The binder, a nanobody, covers a largely helical surface of an HTH cro/C1-type domain-containing protein from Azospirillum. This surface mixes nonpolar and charged side chains and is bordered by loops. All structures here are computed, and each mutant is judged on its predicted interface, with no affinity measured.

Target sequence: MTAQELIAWRERLGLTQPQAAFALGVSLRGYQKREADGAPIDREAELATRYLEEHPDELPWVLRFTTGRAMRPAGTEGPRATAGVELFSSKEEALSRAFELLAADIRAAPHLRQVGLAGAELDHSKIRALHALQVKTA

Starting binder sequence: EVKLVESGGGLVQPGGSLRLSCAASGSDARMSLMGWYRQTPGKQRDLVADIISGFPPDYGDSVKGRFTISRDNTKNTVYLQMNSLKPEDTAVYYCYGLDYGIRDYWGQGTQVTVSS

Predicted complex (target, then binder):
């Protein structure tokens, strides 16, 4: 598999380089070298690119969120608003993590999307509604 | 086990109406969310509308005021009433469901074509 073919594969699936690296189970740095200077891609990774093209429902999930919103005078310590991005191989793991964030801070704003062109998306209001249903049925 | 079965797609003139339906068949699995996505070739699937049990429906911006989603709680069925259809509404429409175990399901899609 050539560097040009790898770039075309990633673009056909609608992936960023970090997302493609995660999907192939390789480091971001290693992935970027394969695209830039044609470093050899092993047979297992080449087969994975073909598999993911045929199975877009197995592409990763991106969880974006914010936590903590303490605004404090200069020179004091405490929690600050943070932005996070986490990748998961399954929706179940990603959604469970989103529920943990909400349990710890009701003001967390988790957002979940499957990468690629065919993925579903759950905004923070839907995740909160689903969390409420889970607690209610437990 | 659970299958989503869509119906109601077809060809319609601009300004016309269609009603899509999607039933969850198989076991008595309950859906926490049911809805519709649409996709044109080479583009990302876009949310059209969805509804979570006990919550108001949500709509994509391009369909607000023209489309209405409804749900029959007794039949595990969701409906999409599409009014004032435009050529840009032409797409494959996919039913989507999420059960209470957070497992998702997709229908096979139904073609909607808005053309004179």
């Amino acid at each position: 598999m050539t560097a040009q073919e790898l770039i075309a594969w990633r673009e056909r699936l609608g992936l960023t380089q970090p997302q493609a690296a995660f999907a192939l189970g390789v480091s971001l740095r290693g992935y970027q070298k394969r695209e830039a200077d044609g470093a050899p891609i092993d047979r297992e990774a080449e087969l994975a690119t073909r598999y993911l093209e045929e199975h877009p429902d197995e592409l990763p999930w991106v969880l974006r969120f914010t936590t903590g919103r303490a605004m404090r005078p200069a020179g004091t310590e405490g929690p600050r608003a943070t932005a996070g991005v986490e990748l998961f191989s399954s929706k179940e793991e990603a959604l469970s993590r989103a529920f943990e964030l909400l349990a710890a801070d009701i003001r967390a704003a988790p957002h979940l999307r499957q990468v690629g062109l065919a993925g579903a998306e759950l905004d923070h209001s839907k995740i909160r509604a689903l969390h409420a249903l889970q607690v209610k049925t437990a | 086990e659970v299958k989503l079965v869509e119906s109601g797609g077809g060809l319609v003139q601009p300004g016309g109406s269609l009603r899509l339906s999607c039933a969850a068949s198989g076991s008595d699995a309950r859906m926490s969310l049911m809805g519709w996505y649409r996709q044109t070739p080479g583009k990302q699937r876009d949310l059209v509308a969805d509804i979570i049990s006990g919550f108001p429906p949500d709509y994509g911006d391009s369909v607000k005021g023209r489309f209405t989603i409804s749900r029959d709680n007794t039949k595990n069925t969701v409906y999409l009433q599409m009014n004032s259809l435009k050529p840009e509404d032409t797409a494959v429409y996919y039913c989507y469901g999420l059960d209470y175990g957070i497992r998702d399901y997709w229908g096979q899609g139904t073609q909607v074509t808005v053309s004179s």

Residues are numbered sequentially along each chain, without an antibody numbering scheme. In the starting model, the binder's CDR3 lies against target residues K91, E92, L95, L130, L133, Q134 and T137. CDR2 meets target K126 and A129, and the framework contacts the target loop around L117 and A120. Each mutation is made in the binder and compared with the parent sequence, meaning the best design up to that point.

F55M replaces a CDR2 phenylalanine that packs against target A129. The predicted interaction with the target suffers, and the parent sequence is kept. The mutant has no reliable docked position, so its contacts cannot be read. Methionine is also nonpolar, which suggests that the flat, rigid phenyl ring matters in covering the small alanine.

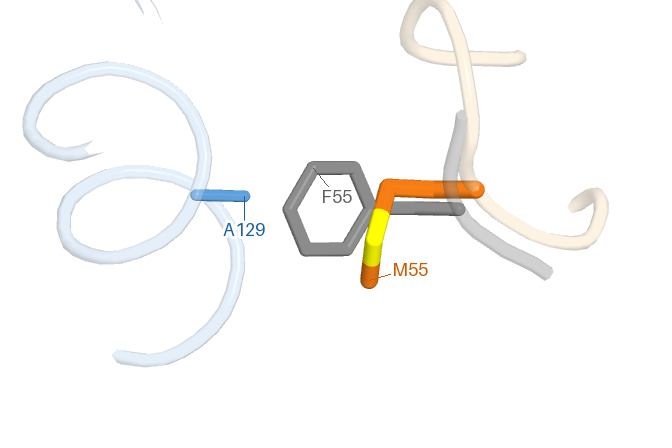
F55M is shown beside target A129, with the old side chain in gray, the new one in orange and target residues in blue. Here and below, any dashes link polar atoms that lie close in one sampled model; the description keeps to bonds found in a majority of the models.

D104E lengthens a CDR3 aspartate that packs against target K91 and forms a salt bridge with it. The mutation yields a predicted tighter binder and is carried forward. E104 keeps both contacts and adds a backbone hydrogen bond to target E92, despite their like charges. The pose also shifts: binder Q44 and R45 lose contacts with target L117 and A118, while Q44 gains target P56 and binder L33 gains target L130. The extra methylene may preserve the salt bridge in an arrangement that fits better overall.

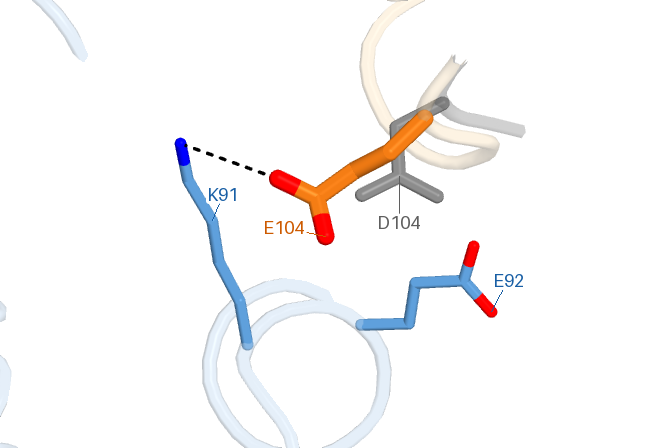
D104E is shown with target K91 and E92, the old binder laid onto the new pose.

L33E puts a carboxylate in place of the CDR1 leucine that packs on target L130. In the prediction, this mutant looks like a large step backward. No dependable pose emerges, probably because a charged group is costly to bury against a leucine.

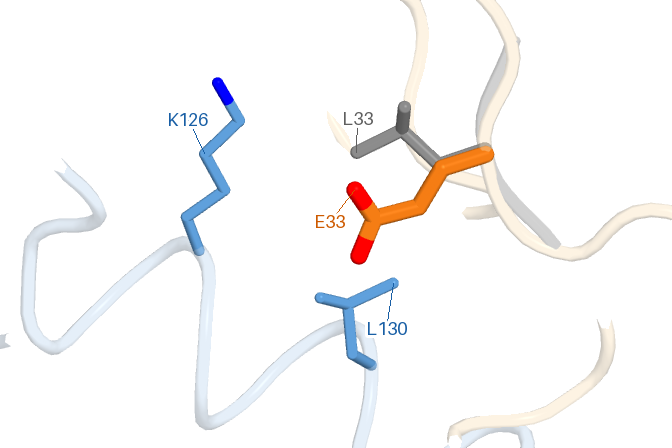
L33E is laid onto the parent's pose, with target K126 and L130.

L98I moves the branch point of a CDR3 side chain that also rests on target L130. The computed effect on binding is unfavorable. I98 only grazes target L95 and L130. Since the two isomers are similarly hydrophobic, the likely cause is shape, with branching near the backbone fitting this space less well.

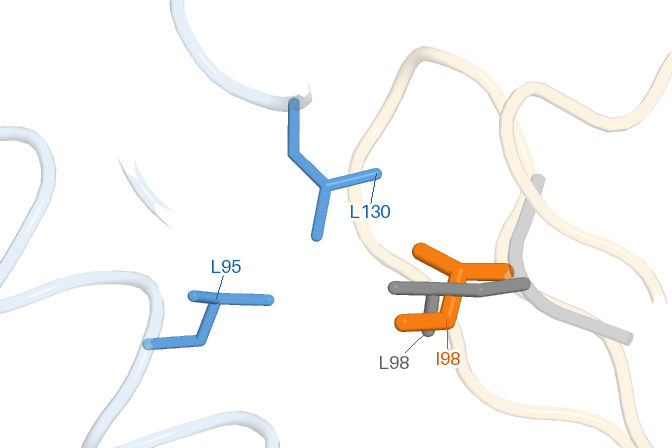
L98I is shown with target L95 and L130.

F55H exchanges the phenyl ring on target A129 for an imidazole. The modelled interaction suffers severely, and the mutant cannot be placed with confidence. Aromaticity alone appears insufficient, as a smaller, polar ring is a poor partner for the alanine's methyl group.

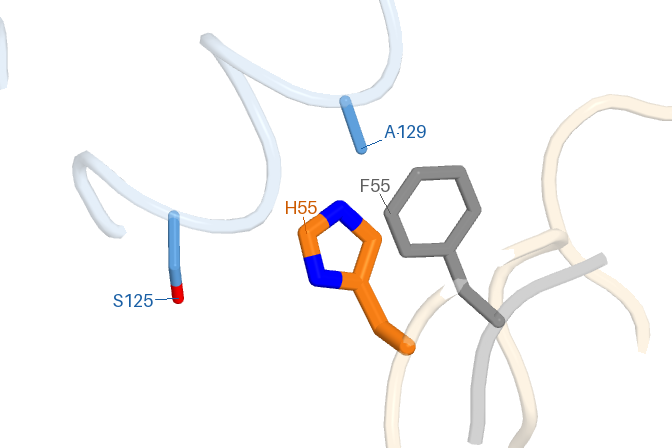
F55H is shown with target S125 and A129.

S32N enlarges a CDR1 serine that makes only glancing contact with target L130 and L133. The result is a predicted looser binder. N32 does hydrogen-bond to the backbone of L130 and pack on L133. Elsewhere, binder L98 gains target L95, and binder I52 trades target K126 and A129 for L133. These contacts do not clearly explain the decline, although the polar amide may pay for shedding water among leucines.

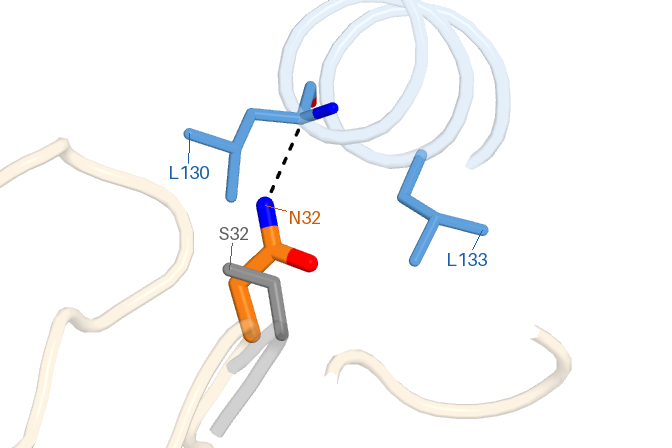
S32N is shown with target L130 and L133.

F55P substitutes proline for the phenylalanine covering target A129. This mutant looks like a major setback in the model, and it finds no convincing pose. Proline lacks the reach of the phenyl ring and restricts the backbone, so it may both uncover A129 and distort CDR2.

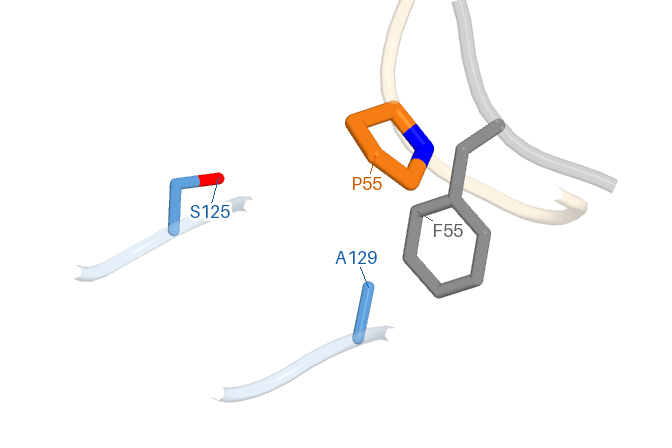
F55P is shown with target S125 and A129.

D99T removes the charge from a CDR3 residue that has no persistent contact with the target. The predicted effect is favorable, and the mutation joins D104E in the parent sequence. T99 makes no lasting contact either, but binder E104 now packs on target E92, and binder I52 moves from target A129 to L133. The benefit is presumably indirect, perhaps through the conformation or net charge of CDR3.

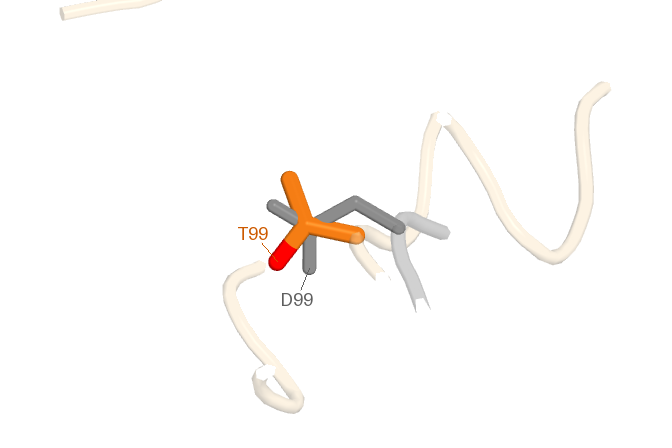
D99T is shown with no target residue close enough to be drawn.

E104R reverses the charge of the binder residue that forms a salt bridge with target K91 and lies against target E92. The computed interaction suffers badly, and the parent sequence stands. No trustworthy pose is found. Arginine could in principle pair with E92, but losing the acidic partner of K91 and facing its positive charge probably outweighs that.

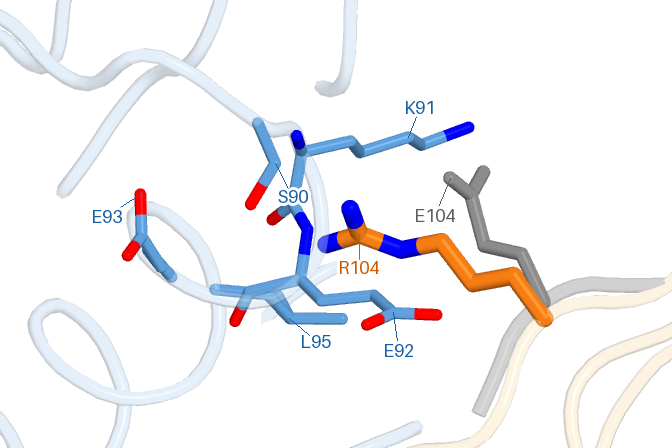
E104R is laid onto the parent's pose, with target S90, K91, E92, E93 and L95.

I102N makes a polar residue of the CDR3 isoleucine that packs on target E92, L95, S96, F99 and Q134. It yields a much looser binder by prediction. N102 retains E92, L95 and F99 but loses the other two. Binder L33 also leaves target L130, and binder Q39 and Q44 lose hydrogen bonds to target D57 and P56. The isoleucine likely acts as a hydrophobic anchor that steadies distant parts of the interface.

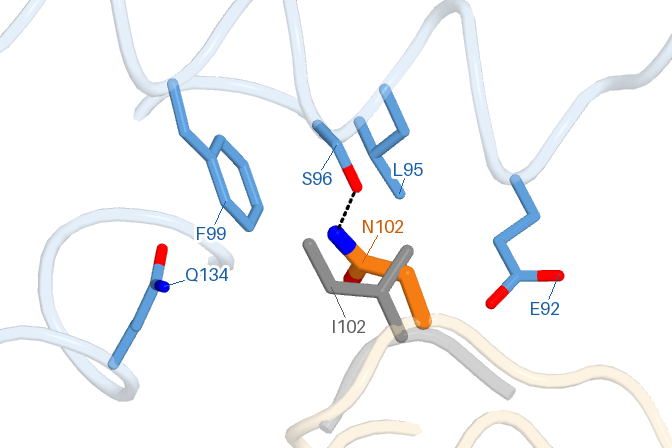
I102N is shown with target E92, L95, S96, F99 and Q134.

E104L replaces the glutamate paired with target K91 by an uncharged side chain of similar size. The mutant looks like a steep decline in predicted binding, and its placement is uncertain. Leucine brings no charge repulsion, so the result suggests that the salt bridge itself is needed and that packing cannot replace it.

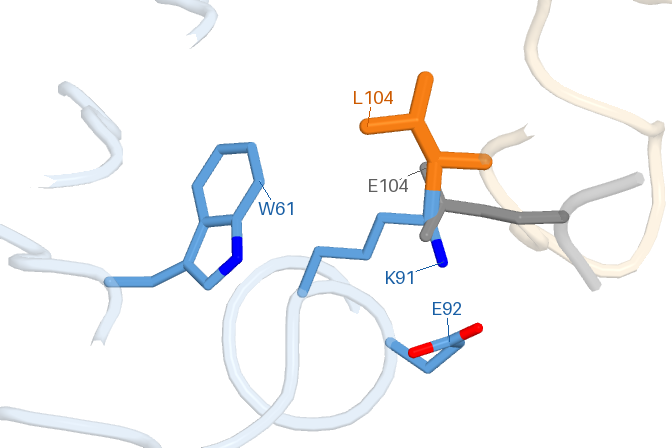
E104L is shown with target W61, K91 and E92.

E104K places a lysine where the glutamate meets target K91 and E92. The computed effect on binding is strongly unfavorable, with no well-defined complex. Together with the arginine and leucine mutants, this points to a need for negative charge opposite K91, even with the acidic E92 next door.

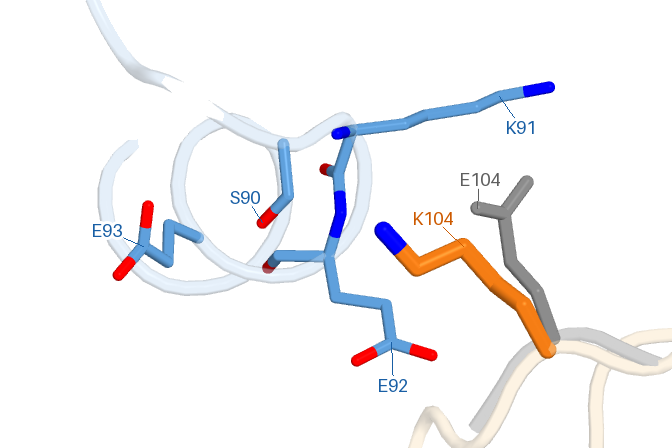
E104K is laid onto the parent's pose, with target S90, K91, E92 and E93.

S32M puts a long side chain in place of the serine that skims target L130 and L133. The predicted interaction benefits, and the parent sequence now carries S32M, D99T and D104E. M32 packs on target L133 and Q134, and binder Y100 gains a backbone hydrogen bond to Q134, while binder I52 loses L133. Flexible, nonpolar methionine probably fills space that serine leaves open, without the cost of burying asparagine's amide.

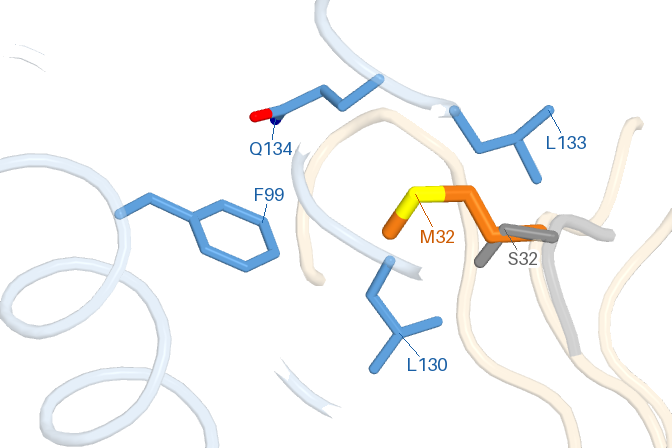
S32M is shown with target F99, L130, L133 and Q134.

L33G removes the CDR1 side chain that lies on target L130. The mutation yields a far looser binder in the prediction, and no credible pose remains. Glycine likely leaves a gap in the nonpolar packing and may also make the loop more mobile.

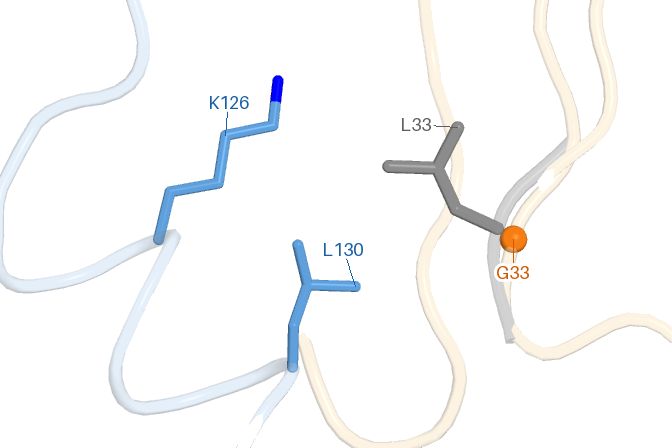
L33G is laid onto the parent's pose, with target K126 and L130.

D50L replaces one of two CDR2 aspartates that form salt bridges with target K126. This mutant looks like a large loss of predicted binding and does not dock reliably. Leucine resembles aspartate in shape but cannot offset the lysine's charge, and the remaining aspartate apparently does not suffice.

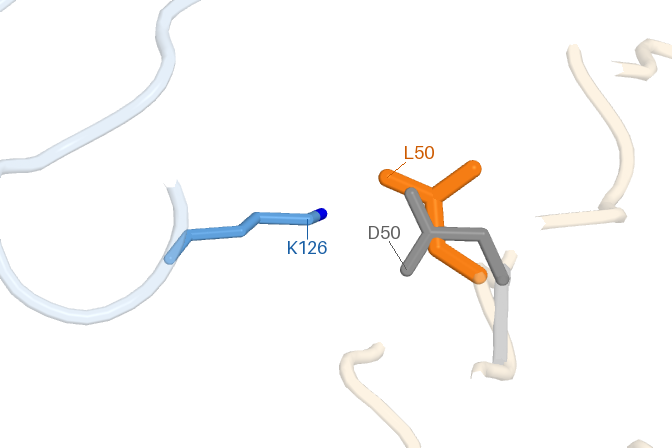
D50L is laid onto the parent's pose, with target K126.

D58Y replaces the other aspartate paired with target K126. The modelled effect is strongly unfavorable, and the binder's position on the target becomes uncertain. A tyrosine ring can lie along a lysine, but here it seems no substitute for a carboxylate, and its bulk may add to the problem.

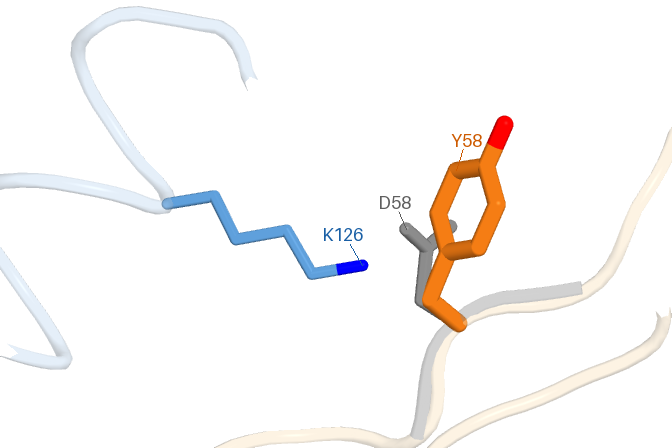
D58Y is laid onto the parent's pose, with target K126.

Y96F deletes the hydroxyl of a CDR3 tyrosine that hydrogen-bonds to target K91. The predicted interaction suffers greatly. F96 holds no stable contact with the target. Binder I102 gains target Q134, but binder L33 leaves target L130, and binder Q39 and Q44 lose their hydrogen bonds to target D57 and P56. Because only one oxygen is removed, its bond to K91 probably helps set the orientation of the whole binder.

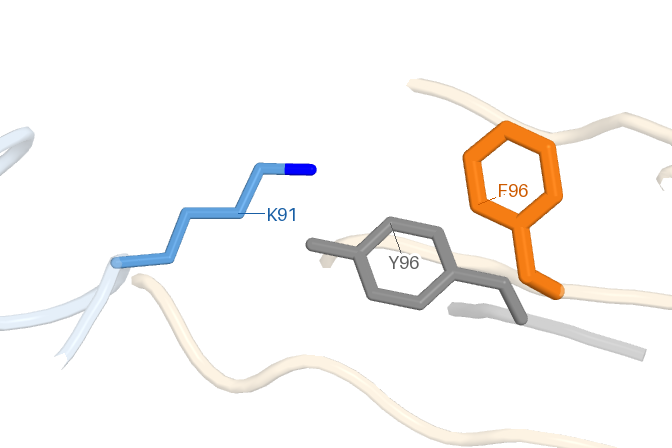
Y96F is shown with target K91.

L33V shortens the leucine that packs against target L130. It yields a binder predicted to be about equivalent to the parent sequence, which is kept. V33 only brushes L130, and binder L98 loses its packing there too, so close contact with L130 is not the whole explanation at this position. Unlike glutamate or glycine, valine supplies nonpolar bulk, which may be enough to support the binder's own surface.

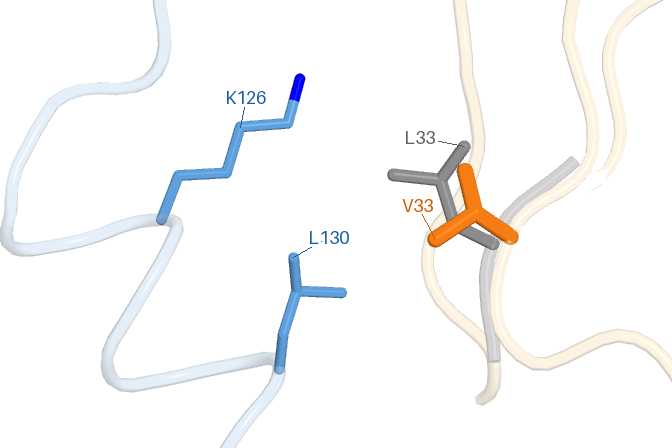
L33V is shown with target K126 and L130.

The best design overall combines S32M, D99T and D104E. It is predicted to bind far better than the starting design, although confidence in its modelled interface is only moderate.

Final binder sequence: EVKLVESGGGLVQPGGSLRLSCAASGSDARMMLMGWYRQTPGKQRDLVADIISGFPPDYGDSVKGRFTISRDNTKNTVYLQMNSLKPEDTAVYYCYGLTYGIREYWGQGTQVTVSS

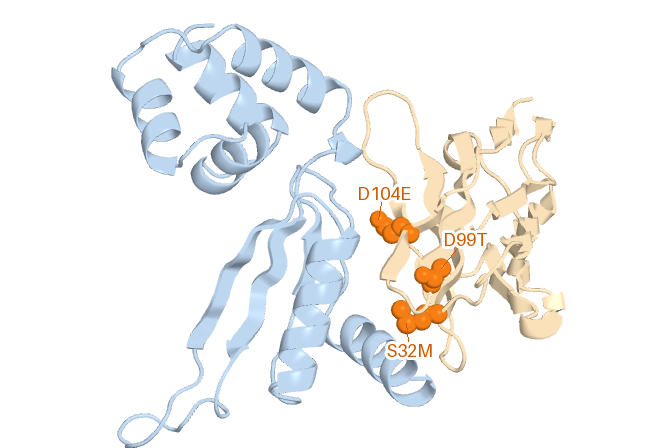
The whole final complex is shown with the target in pale blue, the binder in pale orange and the side chains that differ from the start as orange spheres.

The predictions favor a binder that satisfies two target lysines and covers the nonpolar helical surface near them. Target K91 calls for an acid at binder position 104, preferably glutamate, and for the hydroxyl of binder Y96. Target K126 calls for both binder D50 and D58. On the nonpolar surface, the models favor binder I102 against target L95 and F99, M32 against L133 and Q134, and F55 over A129. Near target L130, they prefer leucine to isoleucine at binder position 98 and accept leucine or valine at 33. Threonine is preferred to aspartate at binder position 99, away from direct contact.

Other contacts in the final model are untested by mutation. Binder Y100 lies on target L133 and T137, and binder R103 pairs with target E92. Binder Q39, Q44 and R45 hold the target loops around P56, D57 and A118.

The predictions argue against removing or reversing the acidic charges facing the lysines, dropping the Y96 hydroxyl, or trading the phenyl ring at 55 for methionine, histidine or proline. They also disfavor asparagine at binder positions 32 and 102 and glutamate or glycine at 33, where this target appears to want nonpolar side chains.